Substitutions in an antibody Fv against a DndE family protein

The target is a DndE family protein from Methanomethylophilus alvi: MIDTMSSKLKLSKVATQQVDALSKVLGLKRNIICRIALGMSVNLENPPNDEKDTSGQEFNQSTIVGVDEMILTALIANQYKCRIDPDKFFSTYVRLEIVRGLDLMYKIYMRINSPTEFMKEICKLA

The starting Fv, with heavy (HC) and light (LC) chains each numbered sequentially, is: VH: QVQLQQPGAELVKPGASVKLSCKASGYTFTDYSMHWVKQRPGRGLEWIGRINAGFNYIAYNEKFKSKATLQVDKPSSTAYMQLSSLTSEDSAVYYCARGSETYPISLAYWGQGTTLTVSS VL: QAVVTQESALTTSPGETVTLTCRSSTGAVTDNNFANWVQEKPDHLFTGLIGGTSDRTPGVPARFSGSLIGDKAALTITGGQTEDEAIYFCALFIIDTAVFGGGTKLTVL

A model of the two together, with the target as the first chain:
Amino acid sequence: MIDTMSSKLKLSKVATQQVDALSKVLGLKRNIICRIALGMSVNLENPPNDEKDTSGQEFNQSTIVGVDEMILTALIANQYKCRIDPDKFFSTYVRLEIVRGLDLMYKIYMRINSPTEFMKEICKLA
Amino acid sequence: QVQLQQPGAELVKPGASVKLSCKASGYTFTDYSMHWVKQRPGRGLEWIGRINAGFNYIAYNEKFKSKATLQVDKPSSTAYMQLSSLTSEDSAVYYCARGSETYPISLAYWGQGTTLTVSS
Amino acid sequence: QAVVTQESALTTSPGETVTLTCRSSTGAVTDNNFANWVQEKPDHLFTGLIGGTSDRTPGVPARFSGSLIGDKAALTITGGQTEDEAIYFCALFIIDTAVFGGGTKLTVL
């Protein structure tokens, strides 16, 4: 039996609004924005805070993670300093990383008024 | 020496459109967001929207989305706001405002405002 | 439909410290709301004091500071002066849009 709930994540309403705004500003698809956000967040030392709102945009694992599940699992486990539940990998752990990463991207966008400087700042963090 | 020049007054008839201007000087126009704000007596301030010429992006207050159209003319460093289908509810003072040098999206420097009167 | 709420009026004296607050109906005010503080003096003279919660506009006196206190944004005037008598508006960004509070009339006696 395939666990279809574990292969999907739902963002918060706030994160959904953030990715929608960033998509319009940057001219990139939402899944691309989420991939960038994920990369920025998994490079941080500490795990993201919990986010209980899951009433926003839904994504499938194949559009976000692709073939990198093993690498991402290791990076996330390193932040938590323990193994993570593989049944919750995408629906919970990747979701929280994306929510944090979108928040970081959005704060940079709100402070920087130049596309060139925005991309430089993003590249520093990723 | 940032300056935002706005016409002092505009008088228009109901149902018409008007294009309010905000001519910027003393800075690189595309480095900052330009905000538009409405003030009616006794009703405080309402944010209409902002235009980000550097990102070529516009954000609107949903309330004003069908009323206002924001534009820029980069060669003249002038921001414009067009208001359509004017009614007496549109009579107000309208300000443009620019972000600060350290926080370009903020509401740091304000024009003197244009008093719009919609009257038959 | 976010509503931003400020004290309607406050009174202080020269040399005193006063704090104005800014609350959102949508929840706690955070760094994601990028709070702005704007001063209106007589004859529609507007000056931005603070952006991004705590970033003082260049040229604004150091006695003005912005912060988060509890669930609210705050403007603190340390050692207020008579020329600080004005109306103070906060604006909170909610994603791509901004919402102004009703303004606080500050009287300095």
């Amino acid at each position: 039996m395939i666990d279809t709930m574990s292969s999907k994540l739902k963002l918060s309403k706030v994160a959904t609004q953030q990715v929608d705004a960033l998509s319009k500003v940057l001219g990139l698809k939402r899944n691309i924005i989420c991939r960038i956000a994920l990369g920025m967040s998994v490079n941080l030392e500490n795990p993201p805070n919990d986010e209980k709102d899951t009433s926003g945009q839904e994504f499938n694992q194949s559009t976000i993670v692709g073939v990198d599940e093993m690498i991402l699992t290791a990076l996330i486990a390193n932040q938590y300093k323990c193994r993570i539940d593989p049944d919750k990998f995408f629906s919970t752990y990747v979701r929280l990383e994306i929510v944090r990463g979108l928040d970081l991207m959005y704060k940079i966008y709100m402070r920087i008024n130049s596309p060139t400087e925005f991309m430089k700042e993003i590249c520093k963090l990723a | 020496q940032v300056q935002l020049q706005q016409p002092g007054a505009e008088l228009v008839k109901p149902g018409a459109s008007v294009k309010l201007s905000c001519k910027a000087s003393g800075y690189t126009f595309t480095d900052y967001s330009m905000h538009w704000v409405k003030q009616r007596p006794g009703r405080g301030l309402e944010w209409i929207g902002r235009i980000n010429a550097g990102f070529n992006y516009i954000a609107y207050n949903e309330k004003f989305k069908s009323k206002a159209t924001l534009q820029v003319d980069k060669p003249s460093s002038t921001a414009y706001m067009q208001l359509s289908s004017l009614t007496s509810e549109d009579s107000a003072v309208y300000y443009c405002a620019r972000g600060s040098e350290t926080y370009p999206i903020s509401l740091a420097y304000w024009g003197q405002g244009t008093t719009l009167t919609v009257s038959s | 439909q976010a509503v931003v709420t400020q004290e309607s009026a406050l009174t202080t004296s020269p040399g005193e410290t006063v704090t104005l607050t800014c609350r959102s109906s949508t929840g706690a005010v955070t760094d994601n709301n990028f709070a702005n503080w704007v001063q209106e003096k007589p004859d529609h003279l507007f000056t931005g004091l603070i952006g991004g919660t705590s970033d003082r506009t260049p040229g604004v006196p150091a006695r003005f500071s912005g912060s988060l206190i509890g669930d609210k944004a705050a403007l603190t005037i340390t050692g207020g002066q008579t020329e600080d008598e004005a109306i103070y508006f906060c604006a909170l960004f909610i994603i791509d849009t901004a919402v102004f509070g009703g303004g606080t009339k500050l009287t300095v006696l």

Every structure and every judgment about binding here comes from prediction, not measurement.

The first candidate, HC Y57E, leaves the modelled interaction about the same. In CDR-H2, HC Tyr57 rests against target Val25. Glutamate keeps that contact and adds a hydrogen bond to target Tyr109, while HC Tyr103 gains one to target Arg111. Extra hydrogen bonds need not pay, since polar groups give up water to form them. The starting design remains the incumbent, the best so far.

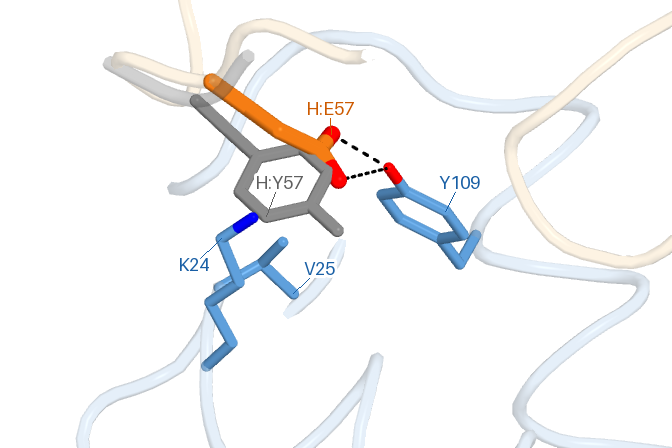
HC Y57E beside target Lys24, Val25 and Tyr109, with the old side chain gray, the new one orange and target residues blue. In every panel, a dashed line is a polar contact in that particular model; the text counts only contacts that most of the models share.

HC T30D + HC Y103H + LC D96E gives a predicted gain. In CDR-L3, LC Asp96 only grazes the target, whereas the longer glutamate lies against target Ala21, Tyr106 and Tyr109 and hydrogen-bonds to both tyrosines. HC His103 in CDR-H3 keeps the contact with target Arg111 and adds a hydrogen bond, and HC Asp30 stays peripheral. HC Phe55 and HC Ile105 also pick up target Leu26 and Tyr109, respectively. Glutamate's reach is a plausible contributor, though it is not tested alone. All three substitutions carry forward.

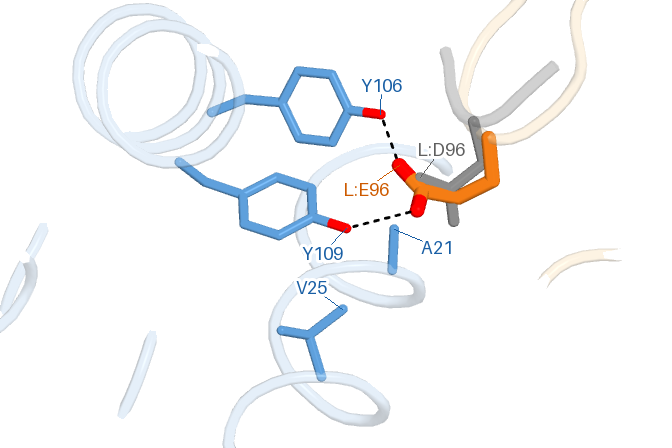
LC D96E with target Ala21, Tyr106 and Tyr109.

With HC D31L + HC F55V + LC E96L, the modelled interaction gets much weaker. No reliable binding arrangement emerges, so only the old contacts can guide us. HC Asp31 is marginal, but the HC Phe55 ring in CDR-H2 covers a broad target patch including Val25, Leu26, Tyr109, Pro115 and Phe118. Valine probably cannot span it, and leucine cannot make the hydrogen bonds of LC Glu96.

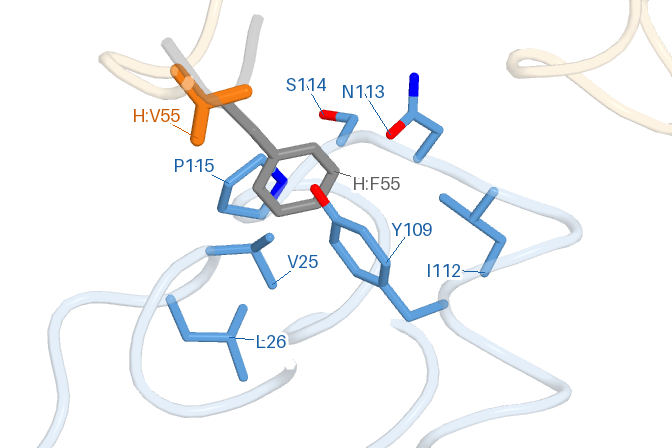
HC F55V with target Val25, Leu26, Tyr109 and Pro115.

HC T102D + LC D31N + LC N32Y is strongly disfavored by the calculation, which cannot place the antibody with confidence. In the incumbent, HC Thr102 and LC Asp31 merely brush target Arg111 and Lys107, while LC Asn32 in CDR-L1 hydrogen-bonds to target Asp103. Replacing that small amide with a bulky ring may be part of the cost.

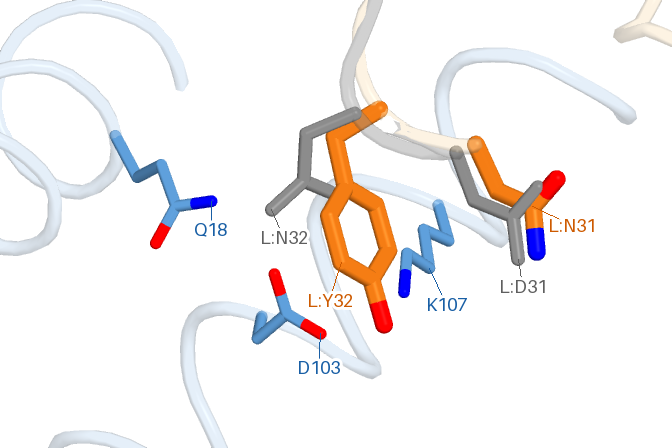
LC N32Y + LC D31N, overlaid on the incumbent's pose, near target Gln18, Asp103 and Lys107.

HC N52E is computed to be favorable. In CDR-H2, HC Asn52 hydrogen-bonds to target Asn113; glutamate bonds to and nestles against both Asn113 and Tyr109. Nearby, HC Ser33 adds a backbone hydrogen bond to target Asn113, and HC Pro104 and HC Ile105 reach target Ile112 and Asn113. A closer fit around this target loop apparently outweighs the loss of both LC Glu96 hydrogen bonds. This candidate becomes the incumbent.

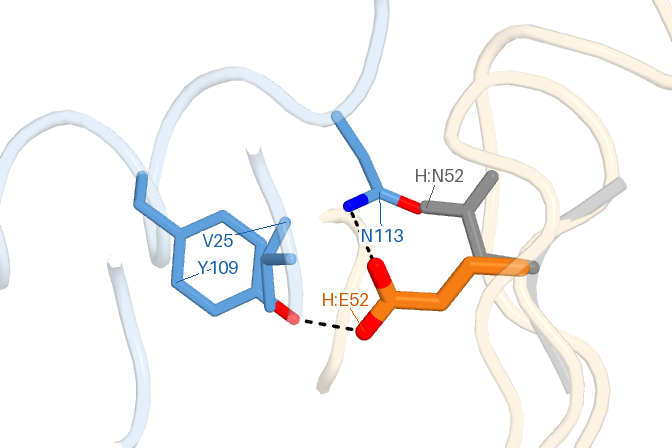
HC N52E with target Val25, Tyr109 and Asn113.

HC T102Y + HC I105M + LC F34W brings a large predicted loss, with no dependable model of the complex. HC Thr102 is peripheral, but HC Ile105 and LC Phe34 both press against target Met110, and the phenylalanine also meets target Tyr106 and Lys107. Longer or bulkier side chains may crowd this helix.

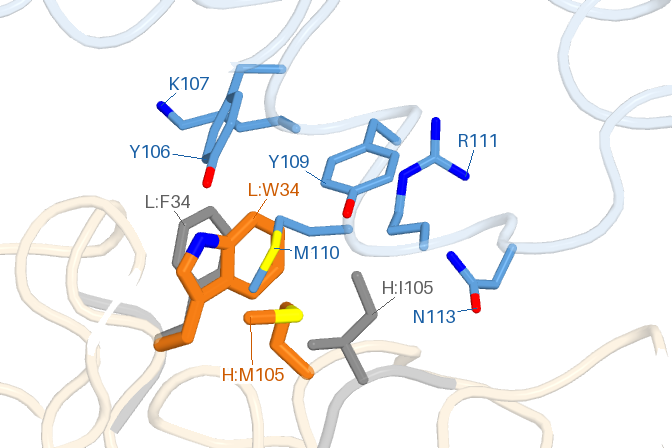
LC F34W + HC I105M, overlaid on the incumbent's pose, around target Tyr106, Lys107 and Met110.

LC F93Y, in CDR-L3, makes the modelled interaction weaker. Either ring sits against target Met110, so the contacts do not explain the difference. Perhaps the added hydroxyl is poorly accommodated in these nonpolar surroundings.

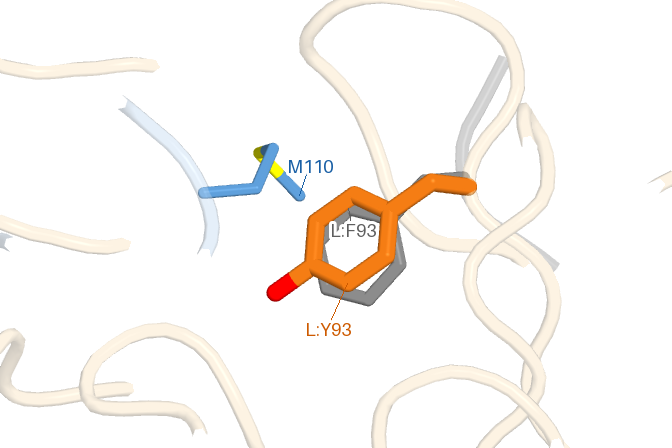
LC F93Y beside target Met110.

HC D30M + HC D31T + HC I105D is computed to be highly unfavorable, and the antibody's placement becomes uncertain. The two CDR-H1 aspartates only skim the target, whereas HC Ile105 lies against target Tyr109, Met110 and Asn113. Burying a charge there is a likely penalty, although the three effects cannot be separated.

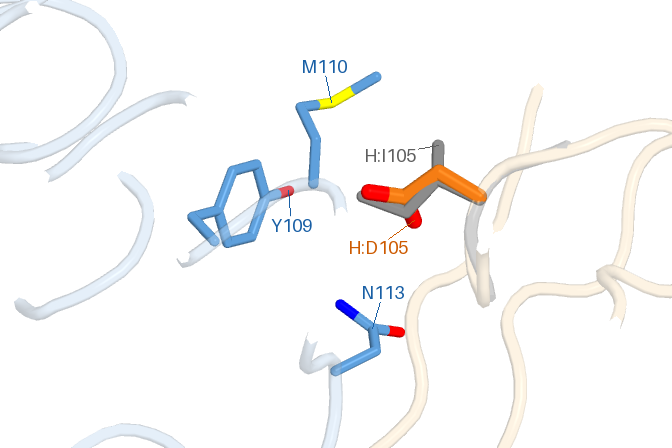
HC I105D, overlaid on the incumbent's pose, with target Tyr109, Met110 and Asn113.

For HC P104F + LC D31E + LC F34Y, the predicted loss is large. HC Pro104 fits against target Arg111, Ile112 and Asn113; phenylalanine shifts toward target Tyr109 and Met110, making a main-chain hydrogen bond with the latter. Meanwhile HC Arg50 and HC Ile105 lose their hold on target Tyr109. LC Tyr34 retains only target Met110, and LC Glu31 has no lasting contact. The new interactions seem to come at the expense of established ones.

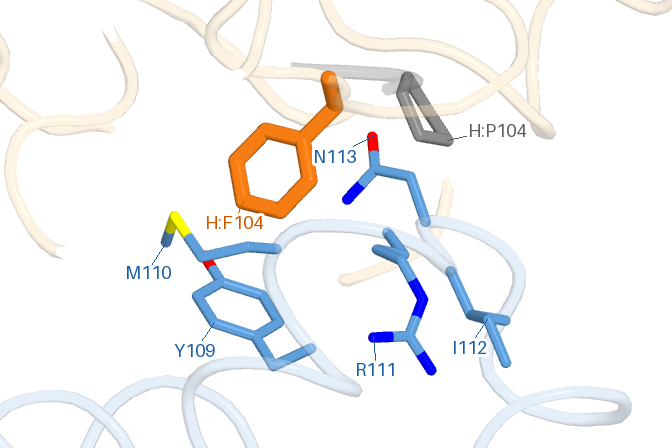
HC P104F along target Tyr109 through Asn113.

Reverting one position with HC H103Y makes the modelled interaction much weaker, and no trustworthy pose results. In this incumbent, HC His103 has only glancing contact with target Met110 and Arg111, which offers no explanation. Tyrosine is accommodated in the starting design, so its effect appears to depend on the surrounding sequence.

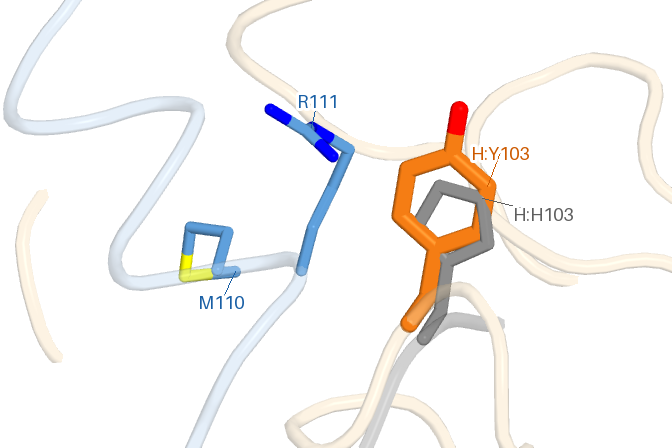
HC H103Y, overlaid on the incumbent's pose, near target Met110 and Arg111.

HC D31I is disfavored by the calculation. Isoleucine settles against target Ser114, which aspartate hardly reaches, but HC Ser33 loses its backbone hydrogen bond to target Asn113 and HC Pro104 loses target Ile112. Added contact at the rim may disturb the fit farther in.

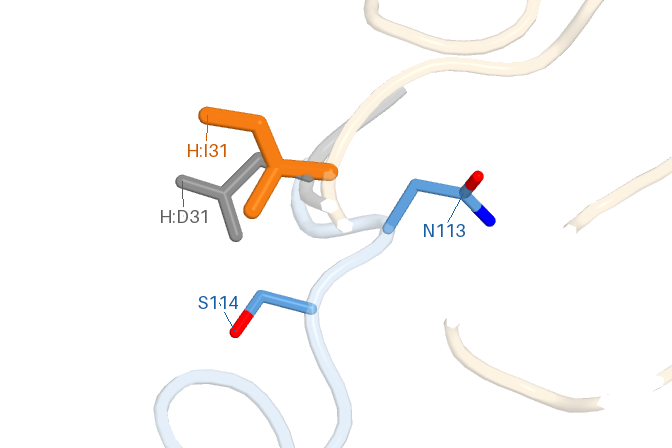
HC D31I beside target Asn113 and Ser114.

HC S33T + HC P104N + LC F34H produces a large predicted loss. HC Thr33 lacks serine's hydrogen bonds to target Asn113, HC Asn104 gives up target Arg111 and Ile112, and LC His34 gives up target Tyr106 and Lys107. The HC Glu52 bond to target Asn113 also goes, and HC Phe55 covers less of its patch. The interface thins on loop and helices alike.

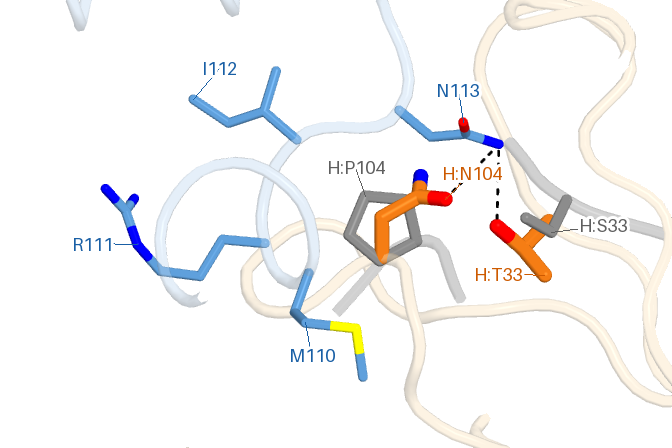
HC P104N + HC S33T along target Met110 through Asn113.

On its own, LC N32Y is computed to be very unfavorable. The antibody adopts a different pose, in which the tyrosine lies against target Ala21, Lys24 and Val25, and asparagine's hydrogen bond to target Asp103 is gone. Both candidates carrying this tyrosine fare badly, suggesting that the small polar residue helps set the orientation.

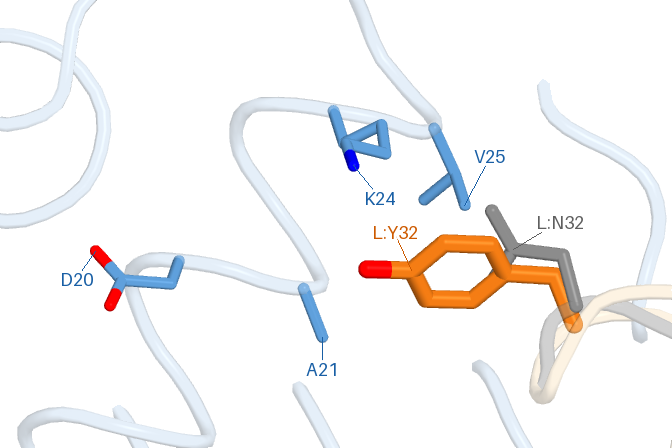
LC N32Y, with the incumbent overlaid on the new pose, near target Ala21, Lys24 and Val25.

With HC Y32N, in CDR-H1, the modelled interaction gets far weaker. Neither side chain does more than graze target Asn113. Yet HC Ser33 and HC Glu52 each lose a hydrogen bond to that residue, and HC Pro104 loses target Ile112. The ring may support the binding loops, which would make it important despite little direct contact.

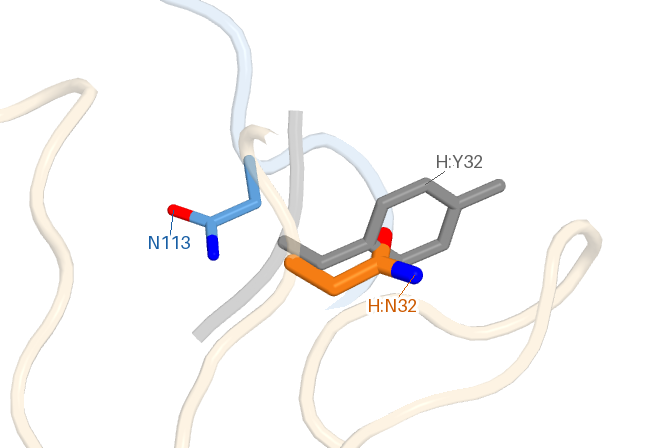
HC Y32N near target Asn113.

HC D31H + HC P104K + LC F34V is heavily disfavored by the calculation. HC His31 gains a backbone hydrogen bond to target Asn113, and HC Lys104 bonds to the target backbone at Tyr109, Met110 and Ile112. However, LC Val34 keeps only target Met110, and HC Ser33 and HC Glu52 again lose bonds to target Asn113. The additions apparently cannot compensate, and the incumbent stands.

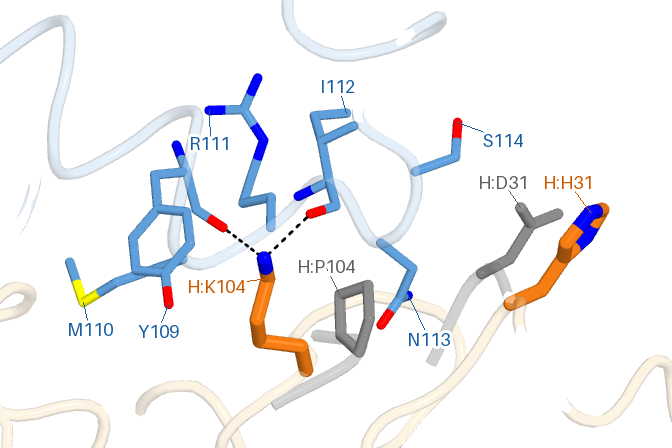
HC P104K + HC D31H along target Tyr109 through Ser114.

HC E52N + HC H103Y + HC P104G yields a predicted gain and becomes the incumbent. HC Gly104 trades proline's packing for a main-chain hydrogen bond with target Arg111, and HC Ile105 forms another with target Met110 while releasing Tyr109 and Asn113. Glycine is flexible and has the backbone NH that proline lacks, which may let CDR-H3 pair with the target's main chain. HC Tyr103 leans on target Arg111, and HC Asn52 leaves target Tyr109 and bonds to the Asn113 backbone. HC Asp31 and LC Glu96 gain bonds to target Ser114 and Tyr106, though HC Ser33 loses its backbone bond. Since HC H103Y alone is strongly disfavored, these substitutions seem to depend on one another.

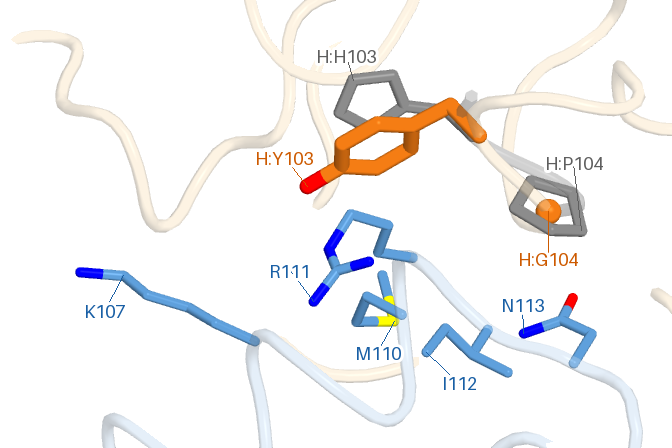
HC P104G + HC H103Y with target Met110, Arg111, Ile112 and Asn113.

This last candidate is the best overall, with a confidently modelled interface and a large predicted gain over the start. Its net substitutions are HC T30D + HC P104G + LC D96E, and its sequence is: VH: QVQLQQPGAELVKPGASVKLSCKASGYTFDDYSMHWVKQRPGRGLEWIGRINAGFNYIAYNEKFKSKATLQVDKPSSTAYMQLSSLTSEDSAVYYCARGSETYGISLAYWGQGTTLTVSS VL: QAVVTQESALTTSPGETVTLTCRSSTGAVTDNNFANWVQEKPDHLFTGLIGGTSDRTPGVPARFSGSLIGDKAALTITGGQTEDEAIYFCALFIIETAVFGGGTKLTVL

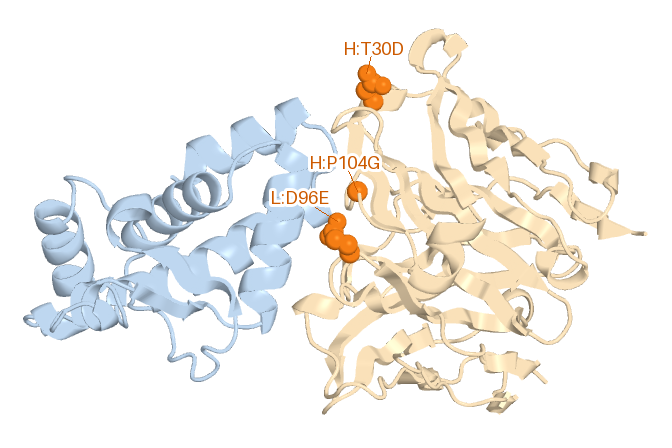
The final complex, with the target pale blue, the binder pale orange and side chains that differ from the start as orange spheres.

The predictions favor a binder that covers this target's helices with nonpolar side chains: HC Phe55 on the patch around target Val25, Tyr109 and Phe118, and HC Ile105, LC Phe34 and LC Phe93 around target Met110. They also favor polar partners of suitable length: LC Asn32 for target Asp103, LC Glu96 for target Tyr106 and Tyr109, and HC Asp31, Ser33 and Asn52 for the target loop at Asn113 and Ser114. Glutamate also serves at HC position 52 alongside HC His103 and Pro104, but the best combination has HC Asn52, Tyr103 and Gly104, with CDR-H3 bonding backbone to backbone.

Single substitutions argue against tyrosine at LC positions 32 and 93, isoleucine at HC position 31, and replacing HC Tyr32 with asparagine. Combined substitutions warn, less specifically, against shrinking HC Phe55, charging HC position 105, replacing LC Phe34, or placing a large side chain at HC position 104. New contacts are generally disfavored when they come with a looser hold on target Asn113.